Mutating a nanobody against a Bacteriovorax HD domain protein

The target is an HD domain protein from Bacteriovorax sp. BSW11_IV.

Target sequence: MLHDVGMKFISQEIRDKNPLYLTSEEKTELDSHTRKGMETLSNLPNVPTEVILAAYQHHENVKGTGYPLKLKSAKISPFSKIIYITSHFSMYFVAALKQEMSPEMARTRAFHRFLEFHADLCDKTHLEAFKKIFSP

Starting nanobody, numbered sequentially along the chain: EVQLQASGGGLVQPGGSLRLSCAASGITSSIYEMSWYRQAPGKQREVVATIDRRGFIDYQDSVEGRFTISRDMAKNTVYLQMNSLKPEDTAVYFCNAGDRYNPFKNYWGQGTQVTVSS

Co-folded model of the target and the binder:
Amino acid sequence: MLHDVGMKFISQEIRDKNPLYLTSEEKTELDSHTRKGMETLSNLPNVPTEVILAAYQHHENVKGTGYPLKLKSAKISPFSKIIYITSHFSMYFVAALKQEMSPEMARTRAFHRFLEFHADLCDKTHLEAFKKIFSP
Amino acid sequence: EVQLQASGGGLVQPGGSLRLSCAASGITSSIYEMSWYRQAPGKQREVVATIDRRGFIDYQDSVEGRFTISRDMAKNTVYLQMNSLKPEDTAVYFCNAGDRYNPFKNYWGQGTQVTVSS
């Protein structure tokens, strides 16, 4: 997806590692995909500004503990807050499908896993809309 | 690193019961969920039942009501109680553990054969 286009600059070793075991240097490199994605999209013609901004901000969360800038909720674009939800849910959904789960089981798995790790990090209004749409 | 050891397979008549066990060892704190899969000859492997760290359980439709997944947290062991077994349940059953932090990382046990024959 375009918001993660900067991941192509991150080594496979770092992408495969358990995040708990990343060094400070490895975590900084992984987190740089947001800046590298913004730079890549900014060099393309006709990419909407909201898309470029989402590439930069889609790992910012409403608690201000995200990256790259640790923005608080008011400073994160509304589109980027939506992409936060959809990108992380989609990651869990794709992972479940790769484990040969049916689409129905993959949806349920991704829903519960997303909520466990991310519910407190989302805009509350967007989170409630997400729950109405994707609840099993 | 996580290692899984599945056991409990065997031969049983239709209508019978078996209980499969899957013991996890190694860095078990990295496990988010455990699942049972099965693969019948000539068929794709399919998920049968899952249980995650919070206790959420999901079953494949064809086994719901007949199979029960459970766990013993102290032993790091997950079980599959299979009741009312049918010939179509014949398969090699596999235990799987999903990583807590990398959703694409999984650990597999060796299969255990379940045969239901009339």
């Amino acid at each position: 997806m375009l918001h993660d286009v900067g991941m192509k600059f991150i080594s496979q070793e770092i992408r495969d590692k358990n995040p708990l075991y990343l060094t400070s240097e490895e975590k900084t490199e992984l987190d740089s995909h947001t800046r590298k994605g913004m730079e890549t999209l900014s060099n393309l013609p006709n990419v909407p500004t909201e898309v470029i901004l989402a590439a930069y901000q889609h790992h910012e969360n409403v608690k201000g503990t995200g990256y790259p800038l640790k923005l608080k909720s008011a400073k994160i674009s509304p589109f980027s807050k939506i992409i936060y939800i959809t990108s992380h849910f989609s990651m869990y959904f794709v992972a479940a499908l790769k484990q040969e789960m049916s689409p129905e089981m993959a949806r349920t798995r991704a829903f519960h896993r997303f909520l466990e790790f991310h519910a407190d990090l989302c805009d509350k209004t967007h989170l409630e809309a997400f729950k109405k749409i994707f609840s099993p | 690193e996580v290692q899984l050891q599945a056991s409990g397979g065997g031969l049983v008549q239709p209508g019978g019961s078996l209980r499969l066990s899957c013991a996890a060892s190694g860095i078990t704190s990295s496990i988010y969920e455990m699942s049972w899969y099965r693969q019948a000859p000539g068929k794709q492997r399919e998920v049968v039942a899952t249980i995650d760290r919070r206790g959420f359980i999901d079953y494949q439709d064809s086994v719901e009501g007949r199979f029960t997944i459970s766990r013993d947290m102290a032993k790091n062991t997950v079980y599959l109680q299979m009741n009312s077994l049918k010939p179509e349940d014949t398969a090699v059953y596999f235990c799987n553990a999903g990583d807590r932090y990398n959703p694409f990382k999984n650990y597999w046990g060796q299969g255990t054969q379940v045969t239901v024959s009339s």

Every structure and binding outcome described here is predicted by computer, not measured.

1. What happens when the nanobody's Tyr59 in CDR2 changes to Glu and Pro103 in CDR3 to Asp? The pair is predicted to be strongly deleterious, so the starting design stays. Pro103 originally rests against the target's Met91, Tyr92 and Ala95, while Tyr59 only grazes target Met105. The mutant cannot be placed reliably. A charge on that largely hydrophobic patch is a plausible cause, though neither mutation is tested alone.

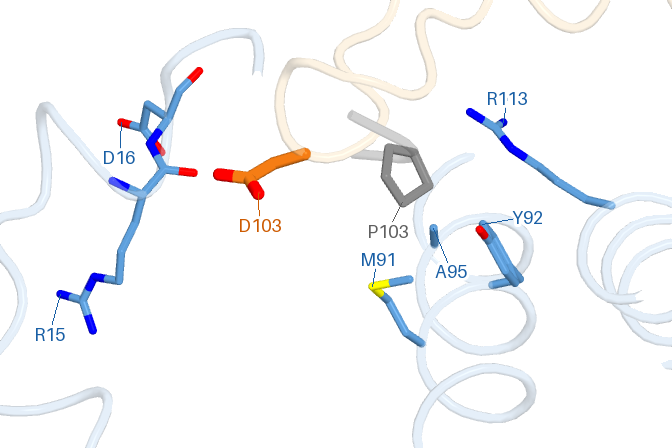
Pro103 to Asp, overlaid on the earlier pose, with the old side chain gray, the new one orange and target residues, including Met91, Tyr92 and Ala95, blue. Dashes in these pictures mark polar contacts in a single prediction; the description keeps to bonds found in a majority of the models.

2. How do Asp99 to Glu and Arg100 to Gly, both in CDR3, fare? They are predicted to be neutral and are not kept. Both positions still hydrogen bond to target Arg113 through their backbones, which may explain the tolerance. Glu99 adds a hydrogen bond to target Asn18, while Gly100 gives up the packing against target Phe117.

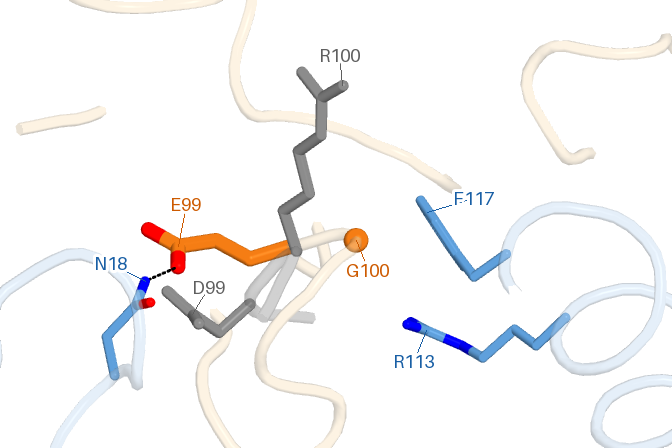
Asp99 to Glu and Arg100 to Gly, with target Asn18, Arg113 and Phe117.

3. What about Tyr32 to Ile in CDR1 with Phe56 to Leu in CDR2? This design is predicted to be highly deleterious and is dropped. Tyr32 lies against the target's Arg113 and Phe117 and hydrogen bonds to its Glu116, while Phe56 meets target His112. No dependable pose emerges after the change, suggesting that this helix prefers a flat ring at one or both positions.

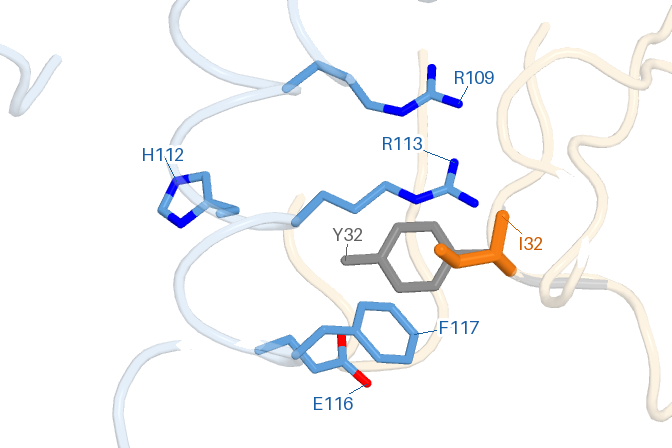
Tyr32 to Ile, overlaid on the earlier pose, near target Arg113, Glu116 and Phe117.

4. How does CDR3 respond to Tyr101 to Leu and Pro103 to Val? The predicted effect is deleterious, and the starting design remains. Leu101 trades the tyrosine's contacts with target Pro19 and Leu20 for packing against target Tyr21 and a backbone hydrogen bond with target Asn18. Val103 keeps the proline's partners and adds target Arg113. These contacts do not explain the decline.

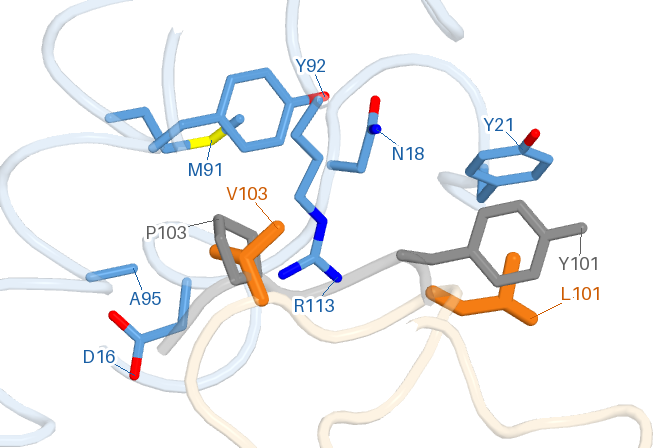
Tyr101 to Leu and Pro103 to Val, with target Asn18, Tyr21, Met91 and Tyr92.

5. What follows from Tyr32 to Phe in CDR1 and Asp52 to Phe in CDR2? The pair is predicted to be beneficial, and both mutations carry forward in the best design so far. Asp52 sits near the target's similarly charged Glu116, whereas Phe52 lies against target Thr108, Arg109 and His112. Phe32 loses the tyrosine's hydrogen bond but contacts target His112, Arg113, Glu116 and Phe117. Salt bridges also appear from binder Glu33 to target Arg113 and from binder Arg54 to target Glu116. Replacing repulsion with packing probably helps, although the credit cannot be divided.

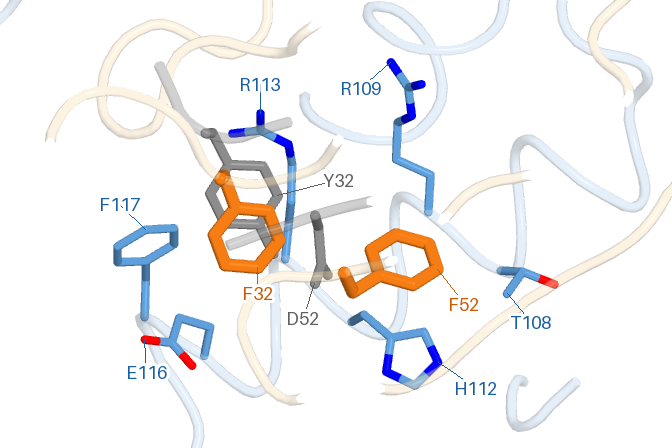
Tyr32 to Phe and Asp52 to Phe, with target Thr108, Arg109, His112 and Glu116.

6. Where do Phe52 to Trp in CDR2 and Phe104 to Leu in CDR3 lead? They are predicted to be strongly deleterious and are discarded. Phe104 normally nestles among the target's Met91, Val94, Ala95 and Lys98, but the mutant has no trustworthy pose. Leucine may fill that site poorly, or tryptophan may be too bulky beside target Thr108, Arg109 and His112.

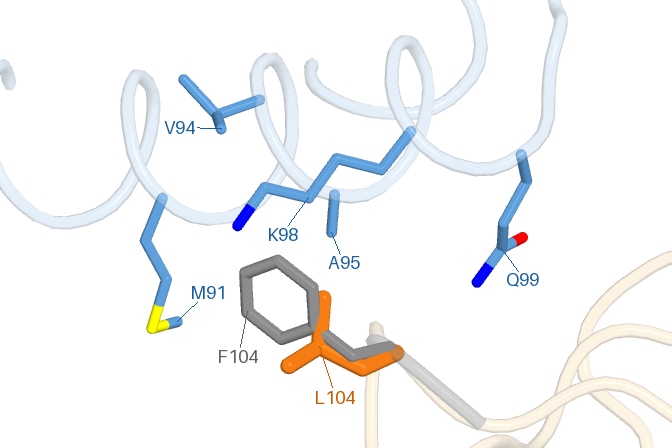
Phe104 to Leu, with target Met91, Val94, Ala95 and Lys98.

7. What comes of Phe32 to Leu in CDR1 and Tyr101 to Arg in CDR3? The prediction is neutral, leaving the best design so far unchanged. Leu32 retains the ring's partners except target His112, while Arg101 leaves target Leu20 and merely brushes target Phe117. The pose shifts, breaking binder Arg45's salt bridge to target Glu100 and letting binder Tyr37 hydrogen bond to target Arg109. Gains and losses may cancel.

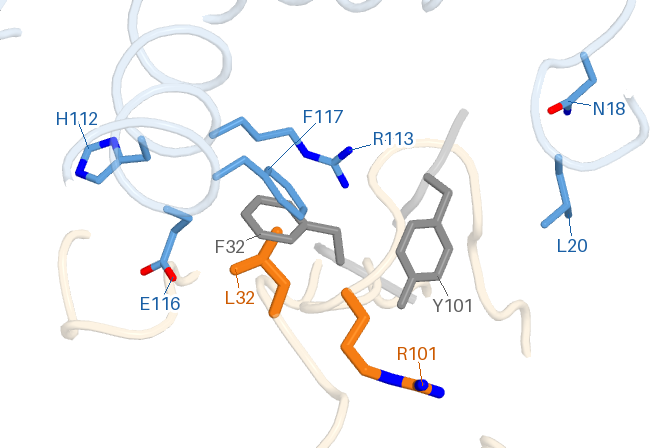
Phe32 to Leu and Tyr101 to Arg, with target Leu20, His112 and Phe117.

8. How does the nanobody take Ser35 to Gly in CDR1 and Tyr59 to Met in CDR2? A large deleterious effect is predicted, and neither is retained. Ser35's hydrogen bond to target Arg109 disappears, as does Tyr59's faint contact with target Met105, and neither replacement touches the target consistently. Losing the serine hydroxyl may matter, as may weaker support for the nanobody's own fold.

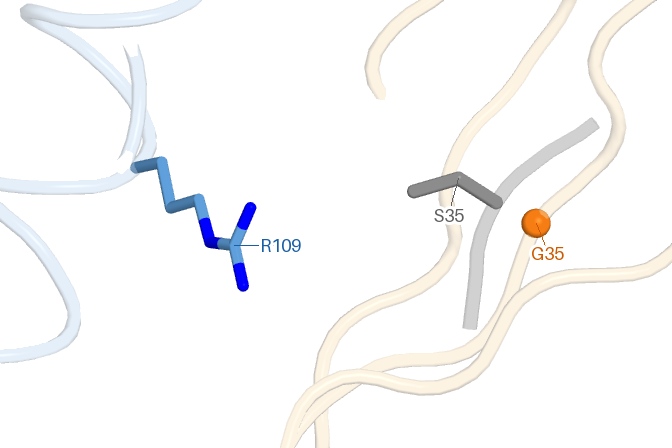
Ser35 to Gly, with target Arg109.

9. What do Asp58 to Pro in CDR2 and Arg100 to Met in CDR3 do? They are predicted to be neutral and are left behind. Pro58 still meets target Met105 and Thr108, but lacks the aspartate's hydrogen bond to the latter. Met100 stays against target Phe117, and its backbone hydrogen bonds to target Arg113. Neither original charge appears essential.

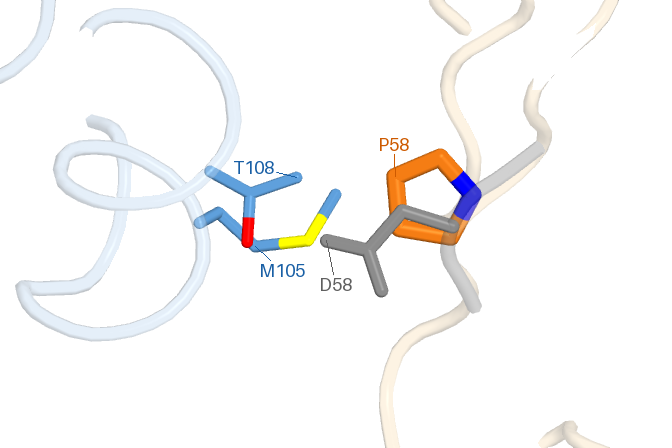
Asp58 to Pro, with target Met105 and Thr108.

10. What is the effect of Tyr59 to His in CDR2 with Gly98 to Tyr in CDR3? It is predicted to be severely deleterious, so the design is set aside. Position 59 still only skims target Met105. Where Gly98 hardly reaches target Arg113, Tyr98 presses against it and hydrogen bonds to target Gln99. However, the nanobody shifts, and its Phe32 and Glu33 lose packing against target His112 and Arg109, respectively. The added bulk may disturb the wider fit.

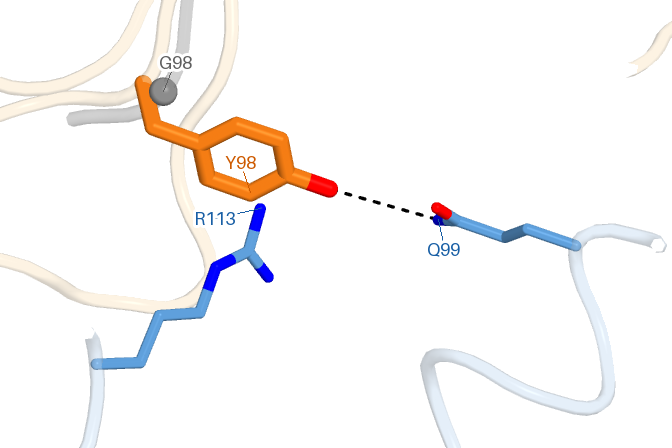
Gly98 to Tyr, with the old binder overlaid on the new pose, near target Gln99 and Arg113.

11. How about Phe52 to Glu in CDR2 and Phe104 to Gly in CDR3? The combination is predicted to be strongly deleterious and is not adopted. No reliable pose is found. Glycine removes the ring lying against target Met91, Val94, Ala95 and Lys98, while glutamate replaces the ring beside target His112 and could restore repulsion with target Glu116. Either might be responsible.

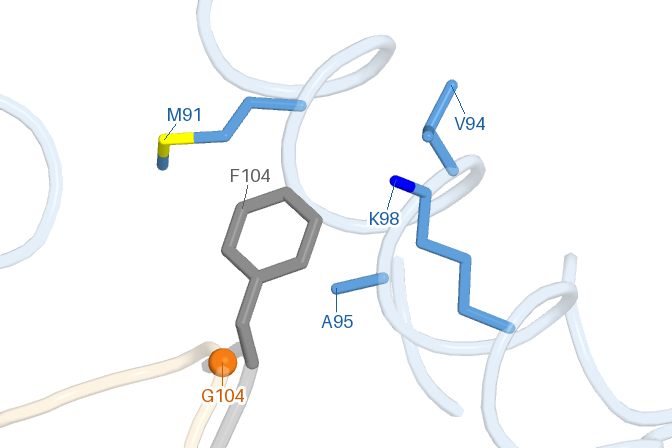
Phe104 to Gly, overlaid on the earlier pose, near target Met91, Val94, Ala95 and Lys98.

12. What happens in CDR1 with Glu33 to Asp and Ser35 to Asp? These mutations are predicted to be deleterious and are dropped. Asp33 keeps the salt bridges to target Arg109 and Arg113 but loses the packing against Arg109. Asp35 turns the serine's hydrogen bond to that same arginine into a salt bridge. The pairing looks attractive, but crowding acidic groups together may cost more than it returns.

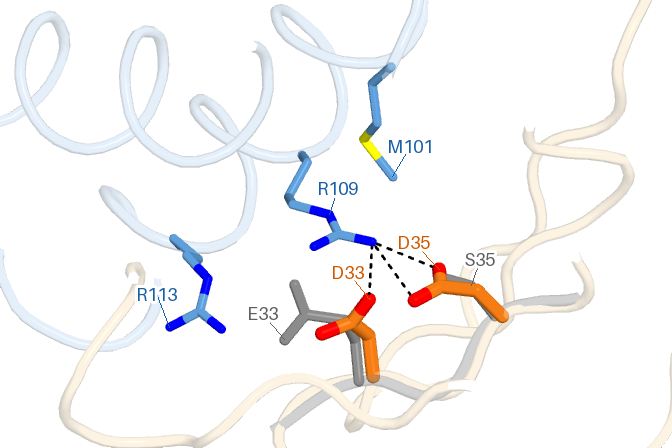
Glu33 to Asp and Ser35 to Asp, with target Met101, Arg109 and Arg113.

13. How do Arg54 to Lys in CDR2 and Phe104 to Val in CDR3 turn out? The prediction is highly deleterious, and the best design so far stands. The mutant's position on the target is uncertain. Lysine may not reproduce Arg54's salt bridge to target Glu116, and valine may be too small for the patch around target Met91 and Ala95. Each Phe104 replacement has fared badly, though always alongside another mutation.

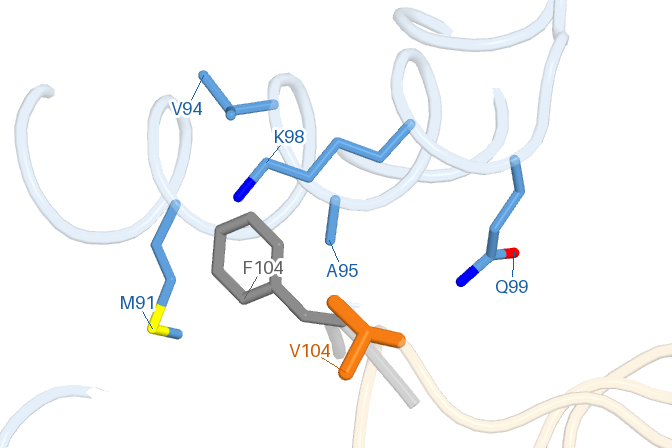
Phe104 to Val, with target Met91, Val94, Ala95 and Lys98.

14. What results from Glu33 to Asp in CDR1 and Arg100 to Tyr in CDR3? Together they are predicted to be beneficial, and both join the best design so far. Tyr100 keeps the arginine's contact with target Phe117, adds packing and a hydrogen bond with target Glu116, and bonds through its backbone to target Arg113. Asp33 retains only the salt bridge to target Arg109. The tyrosine's new contacts offer a plausible explanation, but no design isolates them.

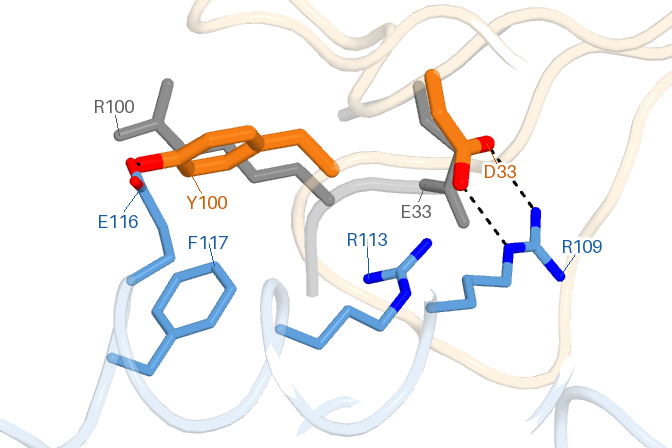
Glu33 to Asp and Arg100 to Tyr, with target Arg109, Arg113, Glu116 and Phe117.

15. Where do Phe32 to Asp and Asp33 to Leu, both in CDR1, take the design? They are predicted to be deleterious and are not kept. Asp32 exchanges the ring's packing for a salt bridge to target Arg113, but sits near the target's negative Glu116. Leu33 touches target Arg109 and Arg113 without the former salt bridge to Arg109. Charge and hydrophobic bulk seem better suited to their previous places.

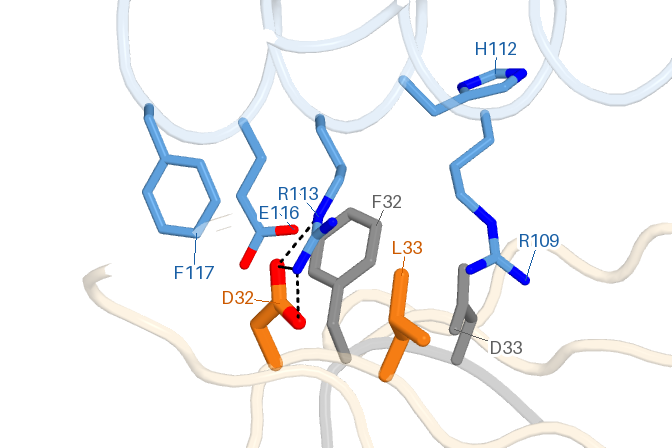
Phe32 to Asp and Asp33 to Leu, with target Arg109, Arg113 and Glu116.

16. What about Phe32 to Gln in CDR1 with Asp99 to Trp in CDR3? This pair is predicted to be strongly deleterious and is discarded. Beforehand, Phe32 lies against target His112, Arg113 and Glu116, and Asp99's backbone hydrogen bonds to that arginine. Afterward, no convincing pose emerges. Polar glutamine may pack poorly, or the large tryptophan may distort CDR3.

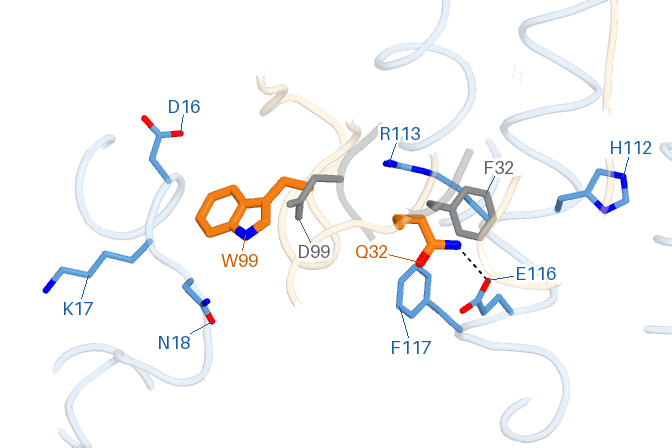
Phe32 to Gln and Asp99 to Trp, with target Asn18, His112, Arg113 and Glu116.

The best design overall is design 14, carrying Tyr32 to Phe, Glu33 to Asp, Asp52 to Phe and Arg100 to Tyr. Together these are predicted to be strongly beneficial relative to the start, with moderate confidence in the modelled interface.

Final sequence: EVQLQASGGGLVQPGGSLRLSCAASGITSSIFDMSWYRQAPGKQREVVATIFRRGFIDYQDSVEGRFTISRDMAKNTVYLQMNSLKPEDTAVYFCNAGDYYNPFKNYWGQGTQVTVSS

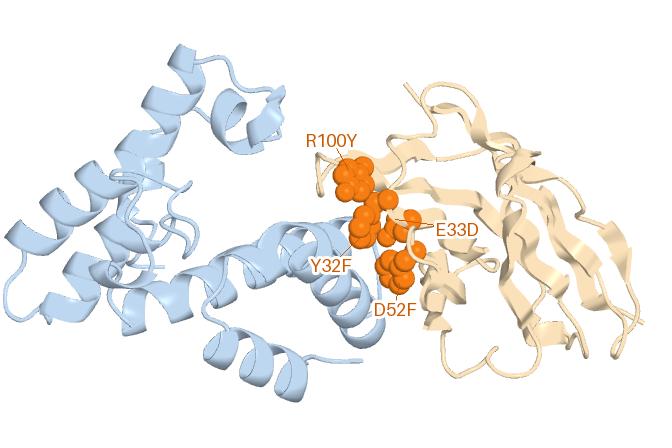
The final complex, with the target pale blue, the binder pale orange and side chains that differ from the start as orange spheres.

The predictions favor aromatic side chains along the target helix spanning Thr108 to Phe117: Phe at binder positions 32, 52 and 56, and Tyr at 100, although Leu32 is tolerated in one pairing. They also favor keeping the binder's Pro103 and Phe104 against the largely hydrophobic patch of target Met91, Tyr92 and Ala95. Around this packing, the preferred design matches charges, with binder Asp33 facing target Arg109, binder Arg54 facing target Glu116 and framework Arg45 facing target Glu100. The nanobody's Tyr37 and Val47 extend the interface over target Gln99, Met101 and Met105.

Because the mutations come in pairs, the warnings are inferences. The predictions disfavor acidic residues at binder positions 32 and 52, near target Glu116, as well as a charge at 103, a smaller side chain at 104, bulk at 98 or 99, and replacement of Ser35 or Tyr59. An extra salt bridge or hydrogen bond seems to offer little when it comes at the expense of the surrounding packing.